User: A glutamate on a helix of my target is touched by both chains of an antibody Fv. The target is the MTTase N-terminal domain of ribosomal protein uS12 methylthiotransferase RimO, from Nitratiruptor sp.

Target: KKLHVVSLGCTKNLVDTEVMLARLPEYEITQIPEEADLIIVNTCGFIGPAKEESLQTVFDLHSRRKKDSTLVMAGCLSERYKEELQKEMPEVDIFTGVGDYAKIDELISQKKS

Starting design: VH: QVQLQESGPGLVKPSETLSLTCTVSGFSVSDSFWHWVRQAPGKGLEWLGVIYDDGSTNYNTPFTSRLTISVDTSKNQFSLKLSSVTAADTAVYYCARDHFLLLDHWGQGTLVTVSS VL: EIVLTQSPDFQSVTPKEKVTITCRASQSVRNSLHWYQQKPDQSPKLLIKHATTLQSGIPSRFSGSGSGTDFTLTINSLEAEDAATYYCQQRYNLPITFGQGTKLEIK

The predicted pose of the binder on its target:
């Protein structure tokens, strides 16, 4: 299984991304989102331009990804706006917040249905 | 339901400052991004700029020296000021809500004429 | 800046006909291409988002296709109320840019 990961914004997001990756040992990292079975975007939500970059990255990856792949939006943008994003962004399969990173493998397993 | 309405003077003299306000109802101005777009008579749409929910802005290049977009959260409004206007600034001005990178709600538009 | 070029600029159309409007971007905008309808003396109204997705409340006779640089708006079985000017708009990069518009009139 192949995983494509994008970590946006600050150093904290890089650390949080590493926590999530540690829960996904069965995945091989790819730099090619078109090959990935799982795509994780760790978003930034601290300033307006970072929010725009985060949203555009999610839409761009969705446009490129395999139809049967799973797209995960994580990070503080996802945490802060989760309910509204779930309603308005059906492009994303899983929204996860800051508190759920250690459980990312469980969230992905639940979505497989 | 989200509604936007532009207000301001319909006539502005050359070299003066065009000033418009967009009043937002049904949604908090603090919870989205907000744009100004204009349309010269008989012409297409021209994006002017955006103000983000943190108050930062991004302006289209031709307007960077003349344009200010600001927010007044107490009145649930955002505003446009365009300084040093000429006849080329005559247009219908629209405010619009940016909802997850989509301009999904627009005001009715207000015509501003720049004339002596 | 990403330039969007629409074709045609103007089209006179008979009701019930299929209408196709194209938009070409000067560089790839992926699927970040949106379509708007503007009736006379009205503000623009979002029709199609992300190249292909119909906005809520828009009749199913409207559809969008394409990605990258070449995009198409299709109106199946044109109705009289579809007389309007149509704009494509990209949001891939700031500044936001629009096509020059395509005006549809009813014969």
């Amino acid at each position: 299984k192949k995983l494509h990961v994008v970590s946006l914004g600050c150093t904290k997001n890089l650390v949080d991304t590493e926590v999530m990756l540690a829960r996904l040992p069965e995945y091989e990292i790819t730099q090619i989102p078109e090959e990935a079975d799982l795509i994780i975007v760790n978003t930034c939500g601290f300033i307006g331009p970072a929010k725009e970059e985060s949203l555009q990255t999610v839409f761009d990856l969705h446009s490129r990804r395999k139809k049967d792949s799973t797209l995960v939006m994580a990070g503080c943008l996802s945490e802060r706006y989760k309910e509204e994003l779930q309603k308005e962004m059906p492009e994303v399969d899983i929204f996860t917040g800051v508190g759920d990173y250690a459980k990312i493998d469980e969230l992905i397993s639940q979505k497989k249905s | 339901q989200v509604q936007l309405q532009e207000s301001g003077p319909g006539l502005v003299k050359p070299s003066e400052t065009l000033s418009l306000t967009c009043t937002v109802s049904g949604f908090s101005v603090s919870d989205s991004f907000w744009h100004w777009v204009r349309q010269a008579p008989g012409k297409g749409l021209e994006w002017l700029g955006v103000i983000y929910d943190d108050g930062s802005t991004n302006y289209n290049t031709p307007f960077t020296s003349r344009l200010t977009i600001s927010v007044d959260t107490s009145k649930n409004q955002f505003s446009l000021k365009l300084s040093s206007v000429t006849a080329a600034d005559t247009a219908v001005y629209y405010c619009a809500r940016d909802h997850f990178l989509l301009l999904d709600h627009w005001g009715q538009g207000t015509l501003v004429t720049v004339s002596s | 800046e990403i330039v969007l070029t629409q074709s045609p600029d103007f089209q006179s159309v008979t009701p019930k006909e299929k209408v196709t409007i194209t938009c070409r971007a000067s560089q790839s905008v992926r699927n970040s291409l949106h379509w708007y309808q503007q009736k006379p003396d009205q503000s623009p109204k979002l029709l199609i988002k992300h190249a292909t997705t119909l906005q809520s409340g828009i009749p199913s006779r409207f559809s969008g296709s394409g990605s990258g640089t070449d995009f198409t708006l299709t109106i199946n079985s044109l109705e009289a109320e579809d007389a309007a000017t149509y704009y494509c708009q990209q949001r891939y990069n700031l500044p936001i840019t629009f096509g020059q518009g395509t005006k549809l009139e009813i014969k």

How does the antibody meet this site?

Expert: Structures and outcomes here are computed, not measured, with each effect drawn from comparing predicted interfaces. Numbering is sequential along each chain; antibody residues are labelled heavy or light, and all others belong to the target.

Your glutamate, E52, meets heavy Y52, heavy L101, light R91 and light L94. Nearby, CDR-H3 covers the hydrophobic L55, F59 and L85.

User: Say what heavy D31E with heavy F100Y does to the interaction.

Expert: The pair is predicted to tighten it slightly, and both edits are carried forward. In CDR-H3, heavy Y100 keeps the phenylalanine's contacts with L55, E84, L85 and E88, reaches M89 and adds a hydrogen bond to E84. Tyrosine plausibly suits a hydrophobic patch with an acidic rim. Heavy position 31, in CDR-H1, has no steady contact either way, though this trial cannot separate the edits.

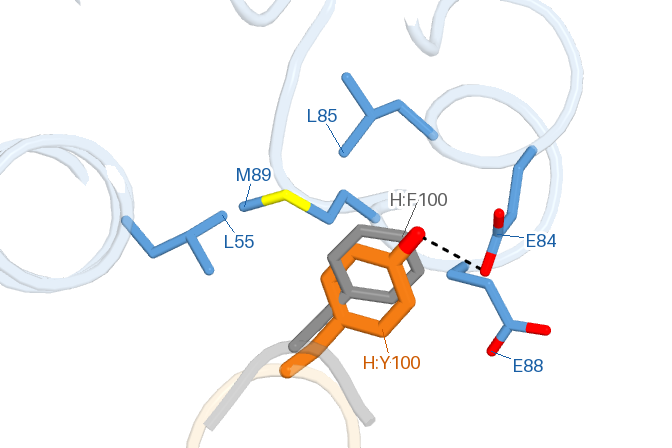
Heavy F100Y beside L55, E84, L85, E88 and M89, with the old side chain gray, the new one orange and target residues blue. Throughout, dashed lines are the polar contacts of just the one model drawn; a bond that most other predictions lack is treated as absent in the text.

User: Predict the outcome of heavy Y100F with light R30S on complex formation.

Expert: It is predicted to be largely unaffected, and neither edit is kept. Heavy F100 gives up M89 and the E84 hydrogen bond. In CDR-L1, light S30 trades a salt bridge with D60 for hydrogen bonds to D60 and S63, removing a positive charge near R64. Losses and gains may cancel.

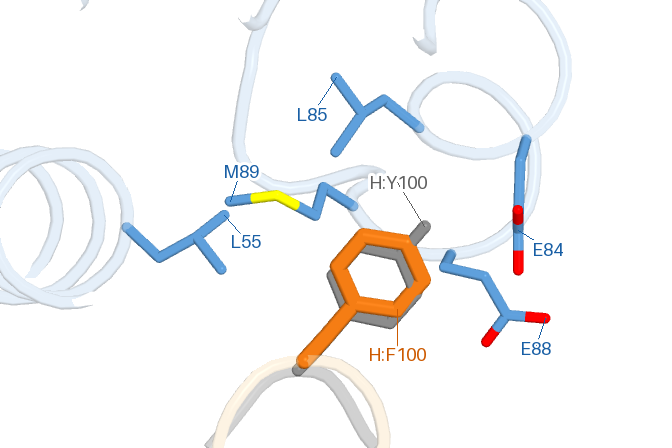
Heavy Y100F beside L55, E84, L85, E88 and M89.

User: If heavy Y52S and light N31L were the only differences from the best design so far, would predicted binding remain the same?

Expert: No, it is expected to decrease, so both are dropped. Heavy Y52, in CDR-H2, lies against G48, P49 and E52 and hydrogen-bonds to E52, whereas serine only grazes G48. Light position 31, in CDR-L1, touches S63 either way. The missing ring is a plausible cause, though not an isolated one.

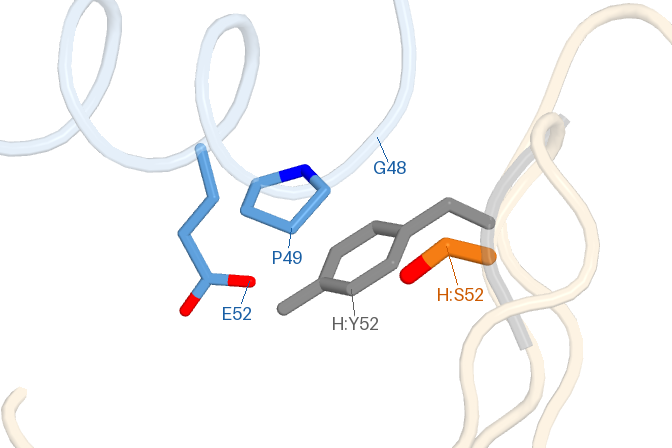
Heavy Y52S beside G48, P49 and E52.

User: Does heavy H99R with light Y92I compromise predicted binding?

Expert: Yes, the prediction is weaker, and neither stays. In CDR-H3, heavy H99 rests against E88 and hydrogen-bonds to it; arginine instead forms a salt bridge with E84. In CDR-L3, light I92 loses a faint contact with D60, while light S32 loses its hydrogen bond to Q56. The new charge pairing apparently does not cover the losses.

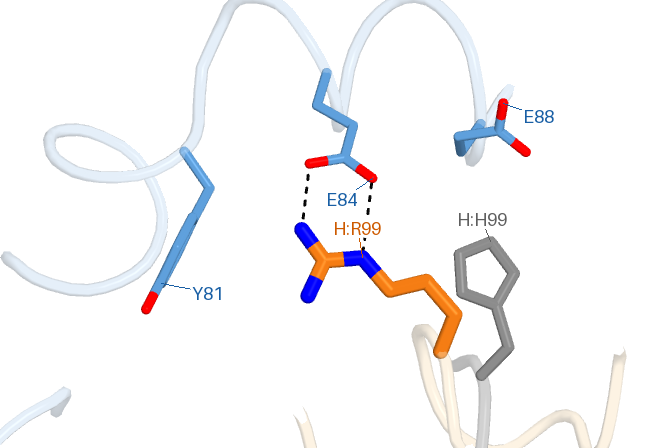
Heavy H99R beside Y81, E84 and E88.

User: Is the variant with light R30K and light Y92T predicted to bind more strongly?

Expert: No, it is predicted to be comparable and is not kept. Lysine preserves the D60 salt bridge without crowding R64, and threonine, like the tyrosine before it, only brushes Q56. Little of the contact chemistry changes, which may explain the tie.

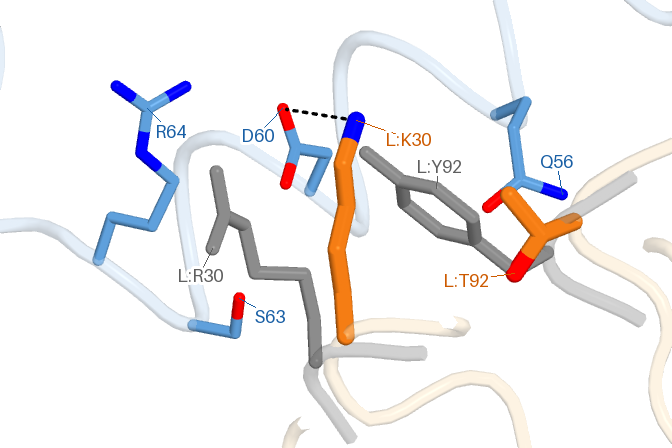
Light R30K and light Y92T beside Q56, D60, S63 and R64.

User: What's the likely effect of heavy L101F?

Expert: A loss in predicted binding, so leucine stays. Either side chain at this CDR-H3 position touches E52, L55, Q56 and F59. With phenylalanine, however, CDR-H2 contacts rearrange, and heavy Y52 loses its hydrogen bond to E52. The bulkier ring may disturb how neighbouring loops sit.

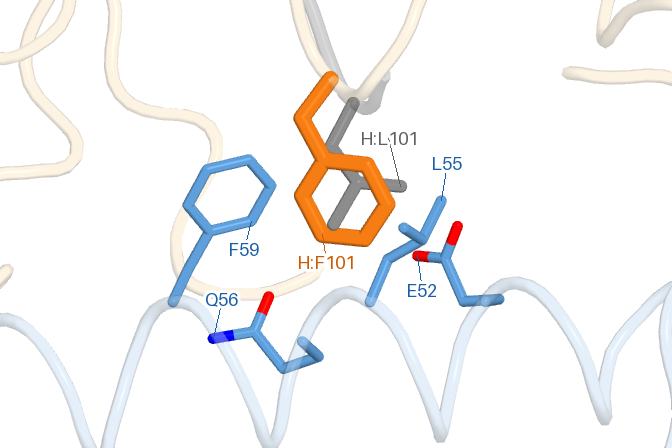
Heavy L101F beside E52, L55, Q56 and F59.

User: What do heavy F33W and heavy L101I do to the interaction?

Expert: Nothing notable; it is predicted to hold, and neither is adopted. In CDR-H1, heavy W33 keeps the contact with K51 and adds E52. Heavy I101 lets go of Q56 but retains E52, L55 and F59. An aliphatic side chain of leucine's size seems acceptable, at least in this pairing.

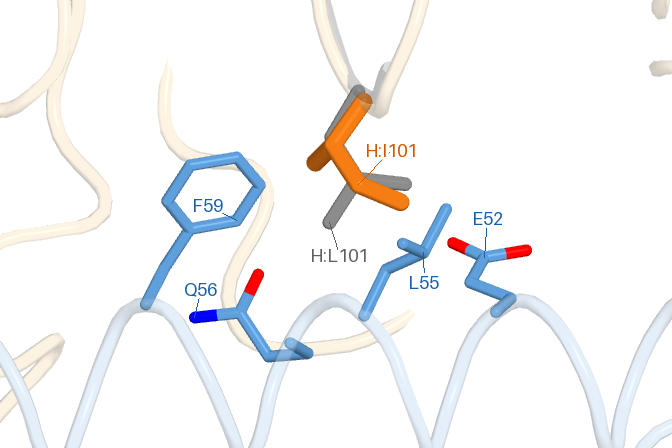
Heavy L101I beside E52, L55, Q56 and F59.

User: How would heavy Y52Q affect complex formation?

Expert: It is predicted to be strongly disfavoured, so tyrosine stays. Glutamine touches G48 but loses P49 and E52, including the hydrogen bond, and heavy D54 loses its bond to the G48 backbone. This lone edit suggests that a flexible polar group cannot replace a ring that covers the glycine and proline while presenting a hydroxyl to E52.

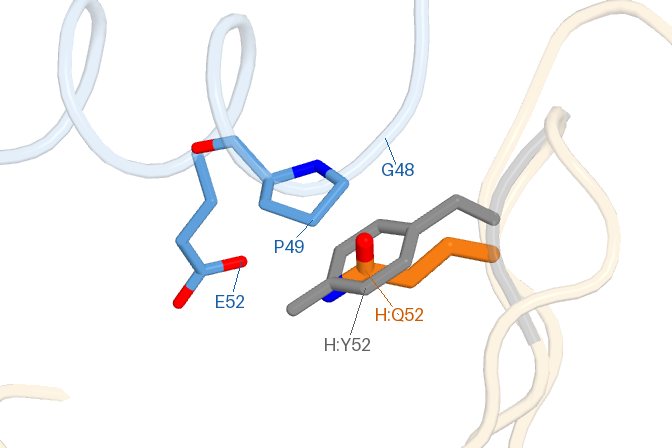
Heavy Y52Q beside G48, P49 and E52.

User: With only heavy F33W and heavy Y100F changed, would predicted binding remain the same?

Expert: No, it is expected to fall sharply, and both are discarded. The antibody shifts on the target. Heavy F100 leaves L55, E84, E88 and M89 to lie against L77, Y81 and L85. Heavy W33 adds G48 and E52 to its K51 contact, while heavy Y52 loses its bond to E52. Each edit appears earlier in a neutral pair, so their effects seem to depend on context.

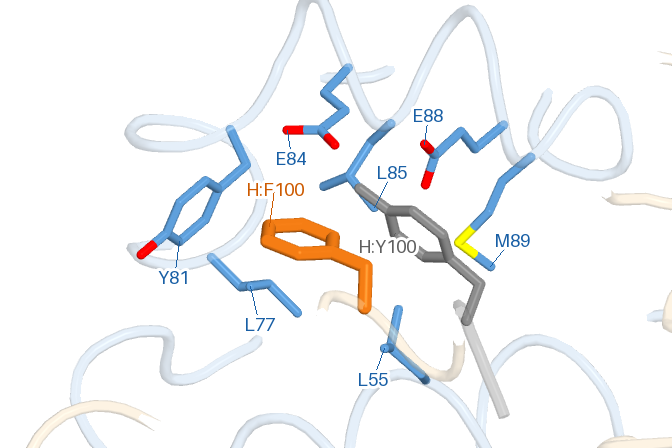
Heavy Y100F beside L55, L77, Y81, E84, L85, E88 and M89.

User: Does heavy Y100F alone compromise predicted binding relative to the best design so far?

Expert: Yes, modelled binding weakens, so tyrosine remains. The ring still meets L55, E84, L85 and E88, but the M89 contact and its hydrogen bond to E84 vanish, and heavy H99 moves from E88 to E84. This isolates the hydroxyl as useful, perhaps because it helps position the loop.

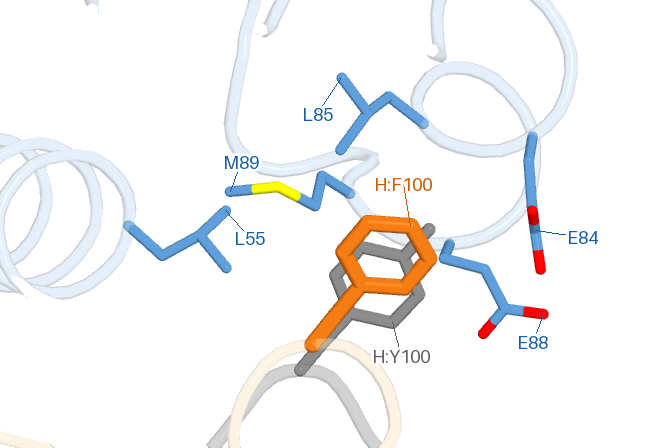
Heavy Y100F beside L55, E84, L85, E88 and M89.

User: Is the variant with light R91Y and light L94K predicted to bind more strongly?

Expert: Yes, predicted binding is stronger, and both edits join the best design so far. Within CDR-L3, the salt bridge to E52 passes from light R91 to light K94, where leucine offers only nonpolar contact. Light Y91 lies against E52, hydrogen-bonds to it and makes a backbone hydrogen bond with Q56. The pair seems to enclose the glutamate more fully, although heavy D98 now brings a like charge close to it. Neither edit can be credited alone.

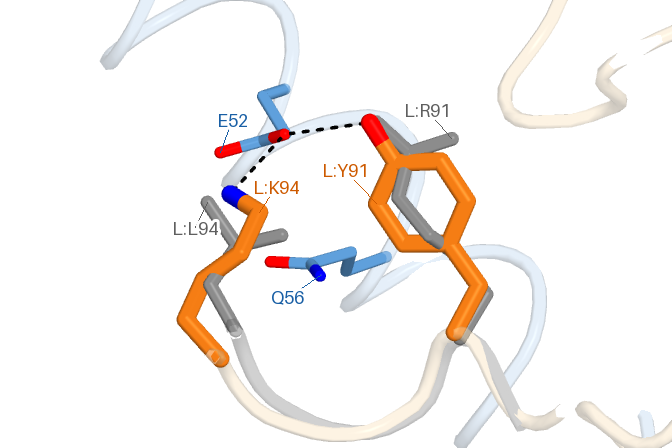
Light R91Y and light L94K beside E52 and Q56.

User: What's the likely effect of heavy F33W on this design?

Expert: No real change is predicted, so phenylalanine stays. Heavy F33 now touches G48 and E52, while tryptophan touches K51 and E52. Heavy L101 also loses contact with E52, so the larger ring seems merely to redistribute contacts.

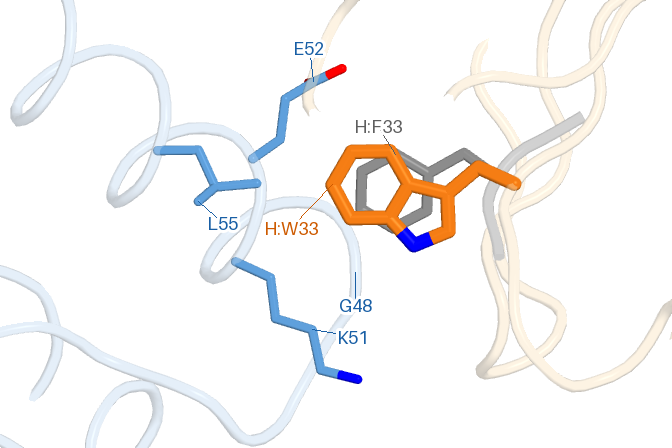
Heavy F33W beside G48, K51, E52 and L55.

User: Say what heavy Y52K with light N31Y does to the interaction.

Expert: The pair is predicted to loosen it and is dropped. Heavy K52 still reaches G48 and P49, but swaps tyrosine's packing and hydrogen bond at E52 for a salt bridge. Light Y31 touches S63, as asparagine does. With light K94 already pairing with E52, another charge may be worth less than the ring, though either edit could contribute.

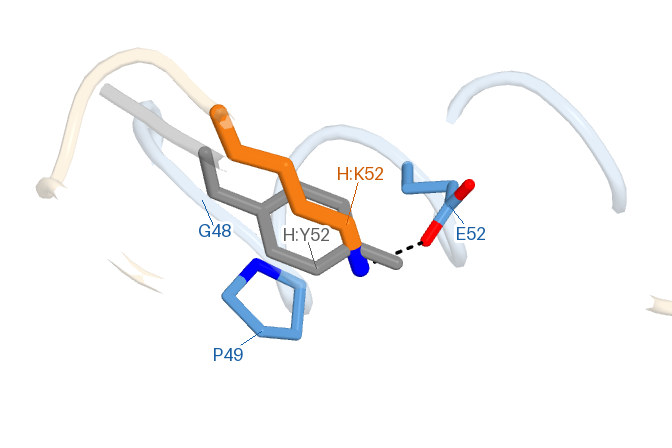
Heavy Y52K beside G48, P49 and E52.

User: Predict the outcome of heavy L102V on complex formation.

Expert: It is predicted to be slightly favoured, and the edit is carried forward. Neither leucine nor valine at this CDR-H3 position makes lasting contact with the target, so the contacts do not explain the gain.

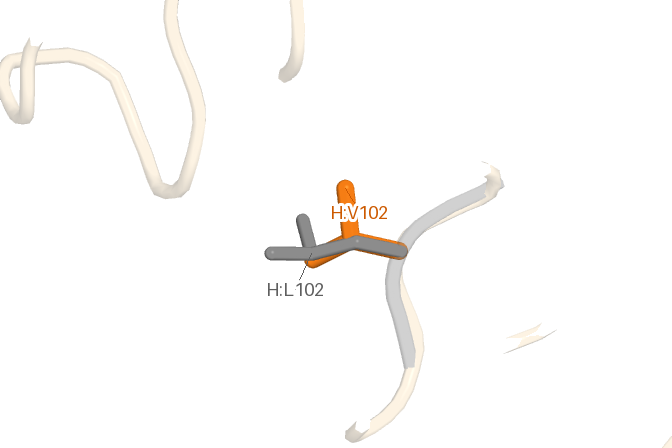
Heavy L102V, with no target residue close enough to be drawn.

User: If heavy L101K and light H50E were the only differences, would predicted binding hold?

Expert: No, it is expected to decrease, and neither is kept. Heavy K101 retains leucine's contacts and hydrogen-bonds to Q56, but brings a charge beside L55 and F59. In CDR-L2, light E50 still touches F59 while placing a negative charge near E91. Burial of charge, repulsion or both could be responsible.

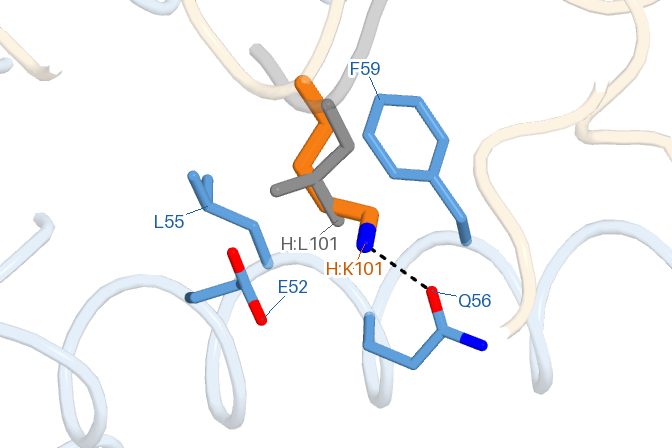
Heavy L101K beside E52, L55, Q56 and F59.

User: Do heavy Y100A and heavy L101A compromise predicted binding?

Expert: Yes, the predicted loss is large, and both are rejected. The alanines only skim L55, F59, L85, E88 and M89, which the larger side chains cover, and the hydrogen bond to E84 disappears. Together these positions appear to supply the hydrophobic core of the interface, which methyl groups are too small to fill.

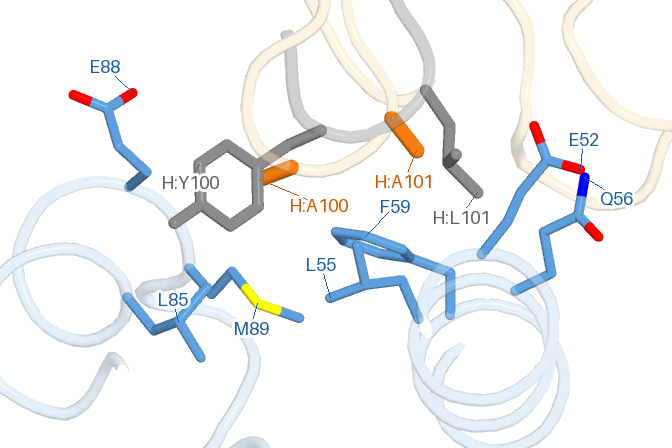
Heavy Y100A and heavy L101A beside E52, L55, Q56, F59, L85, E88 and M89.

User: Is the variant with heavy E31W and heavy H99R predicted to bind more strongly?

Expert: No, it is predicted to bind more weakly and is set aside. Heavy position 31 only grazes K51 either way. Heavy R99 again exchanges histidine's hold on E88 for a salt bridge with E84, and here sits near the positive K51. Both trials with this arginine fare worse, which casts suspicion on it without isolating it.

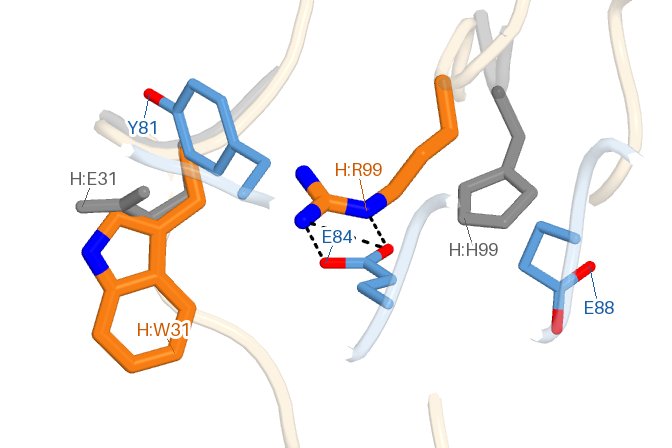
Heavy H99R and heavy E31W, shown with Y81, E84 and E88.

User: What's the likely effect of light R30D with light N31P?

Expert: Likely no real change in predicted binding, and neither is kept. Light D30 loses the D60 salt bridge but also ends the like-charge approach to R64. Light P31 keeps the S63 contact and adds F59. This stretch of CDR-L1 seems tolerant of varied chemistry.

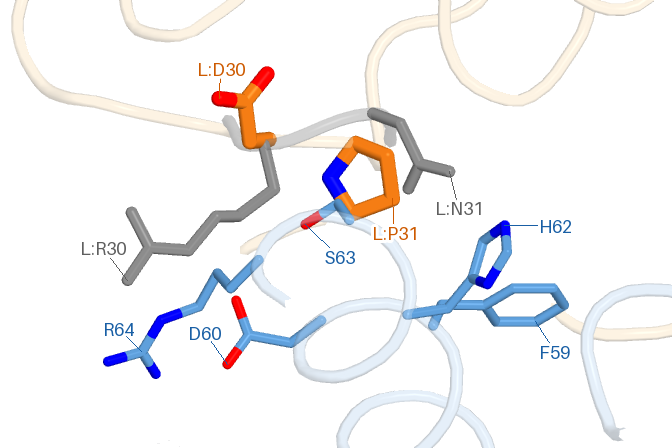
Light R30D and light N31P beside F59, D60, H62, S63 and R64.

User: Which design is best overall?

Expert: The one carrying heavy D31E, heavy F100Y, heavy L102V, light R91Y and light L94K. It is predicted to bind far better than the start, with a confidently modelled interface.

Final design: VH: QVQLQESGPGLVKPSETLSLTCTVSGFSVSESFWHWVRQAPGKGLEWLGVIYDDGSTNYNTPFTSRLTISVDTSKNQFSLKLSSVTAADTAVYYCARDHYLVLDHWGQGTLVTVSS VL: EIVLTQSPDFQSVTPKEKVTITCRASQSVRNSLHWYQQKPDQSPKLLIKHATTLQSGIPSRFSGSGSGTDFTLTINSLEAEDAATYYCQQYYNKPITFGQGTKLEIK

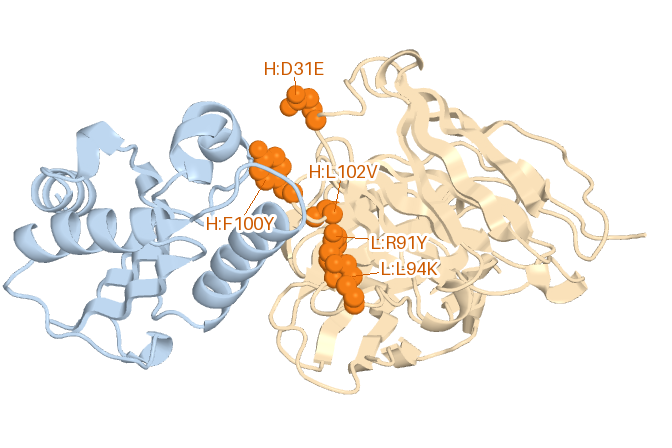
The whole final complex, with the target pale blue, the antibody pale orange and side chains that differ from the start as orange spheres.

User: What does this target want from a binder?

Expert: The predictions favour surrounding E52 with aromatic hydrogen-bond donors and a positive charge: heavy Y52, which also covers G48 and P49, plus light Y91 and light K94 as a pair. Over L55, F59, L85 and M89, they favour tyrosine at heavy 100, its hydroxyl reaching E84, and a medium aliphatic side chain at heavy 101. Histidine at heavy 99 seems to suit E88, while light 30 accepts varied side chains.

They disfavour replacing heavy Y52, shrinking heavy 100 and 101 together, putting phenylalanine at heavy 101, or combining heavy F33W with heavy Y100F. Designs with arginine at heavy 99 or lysine at heavy 52 or 101 also fare worse, though each carries another edit. On this acidic site, added positive charge seems a poor substitute for a side chain that fits.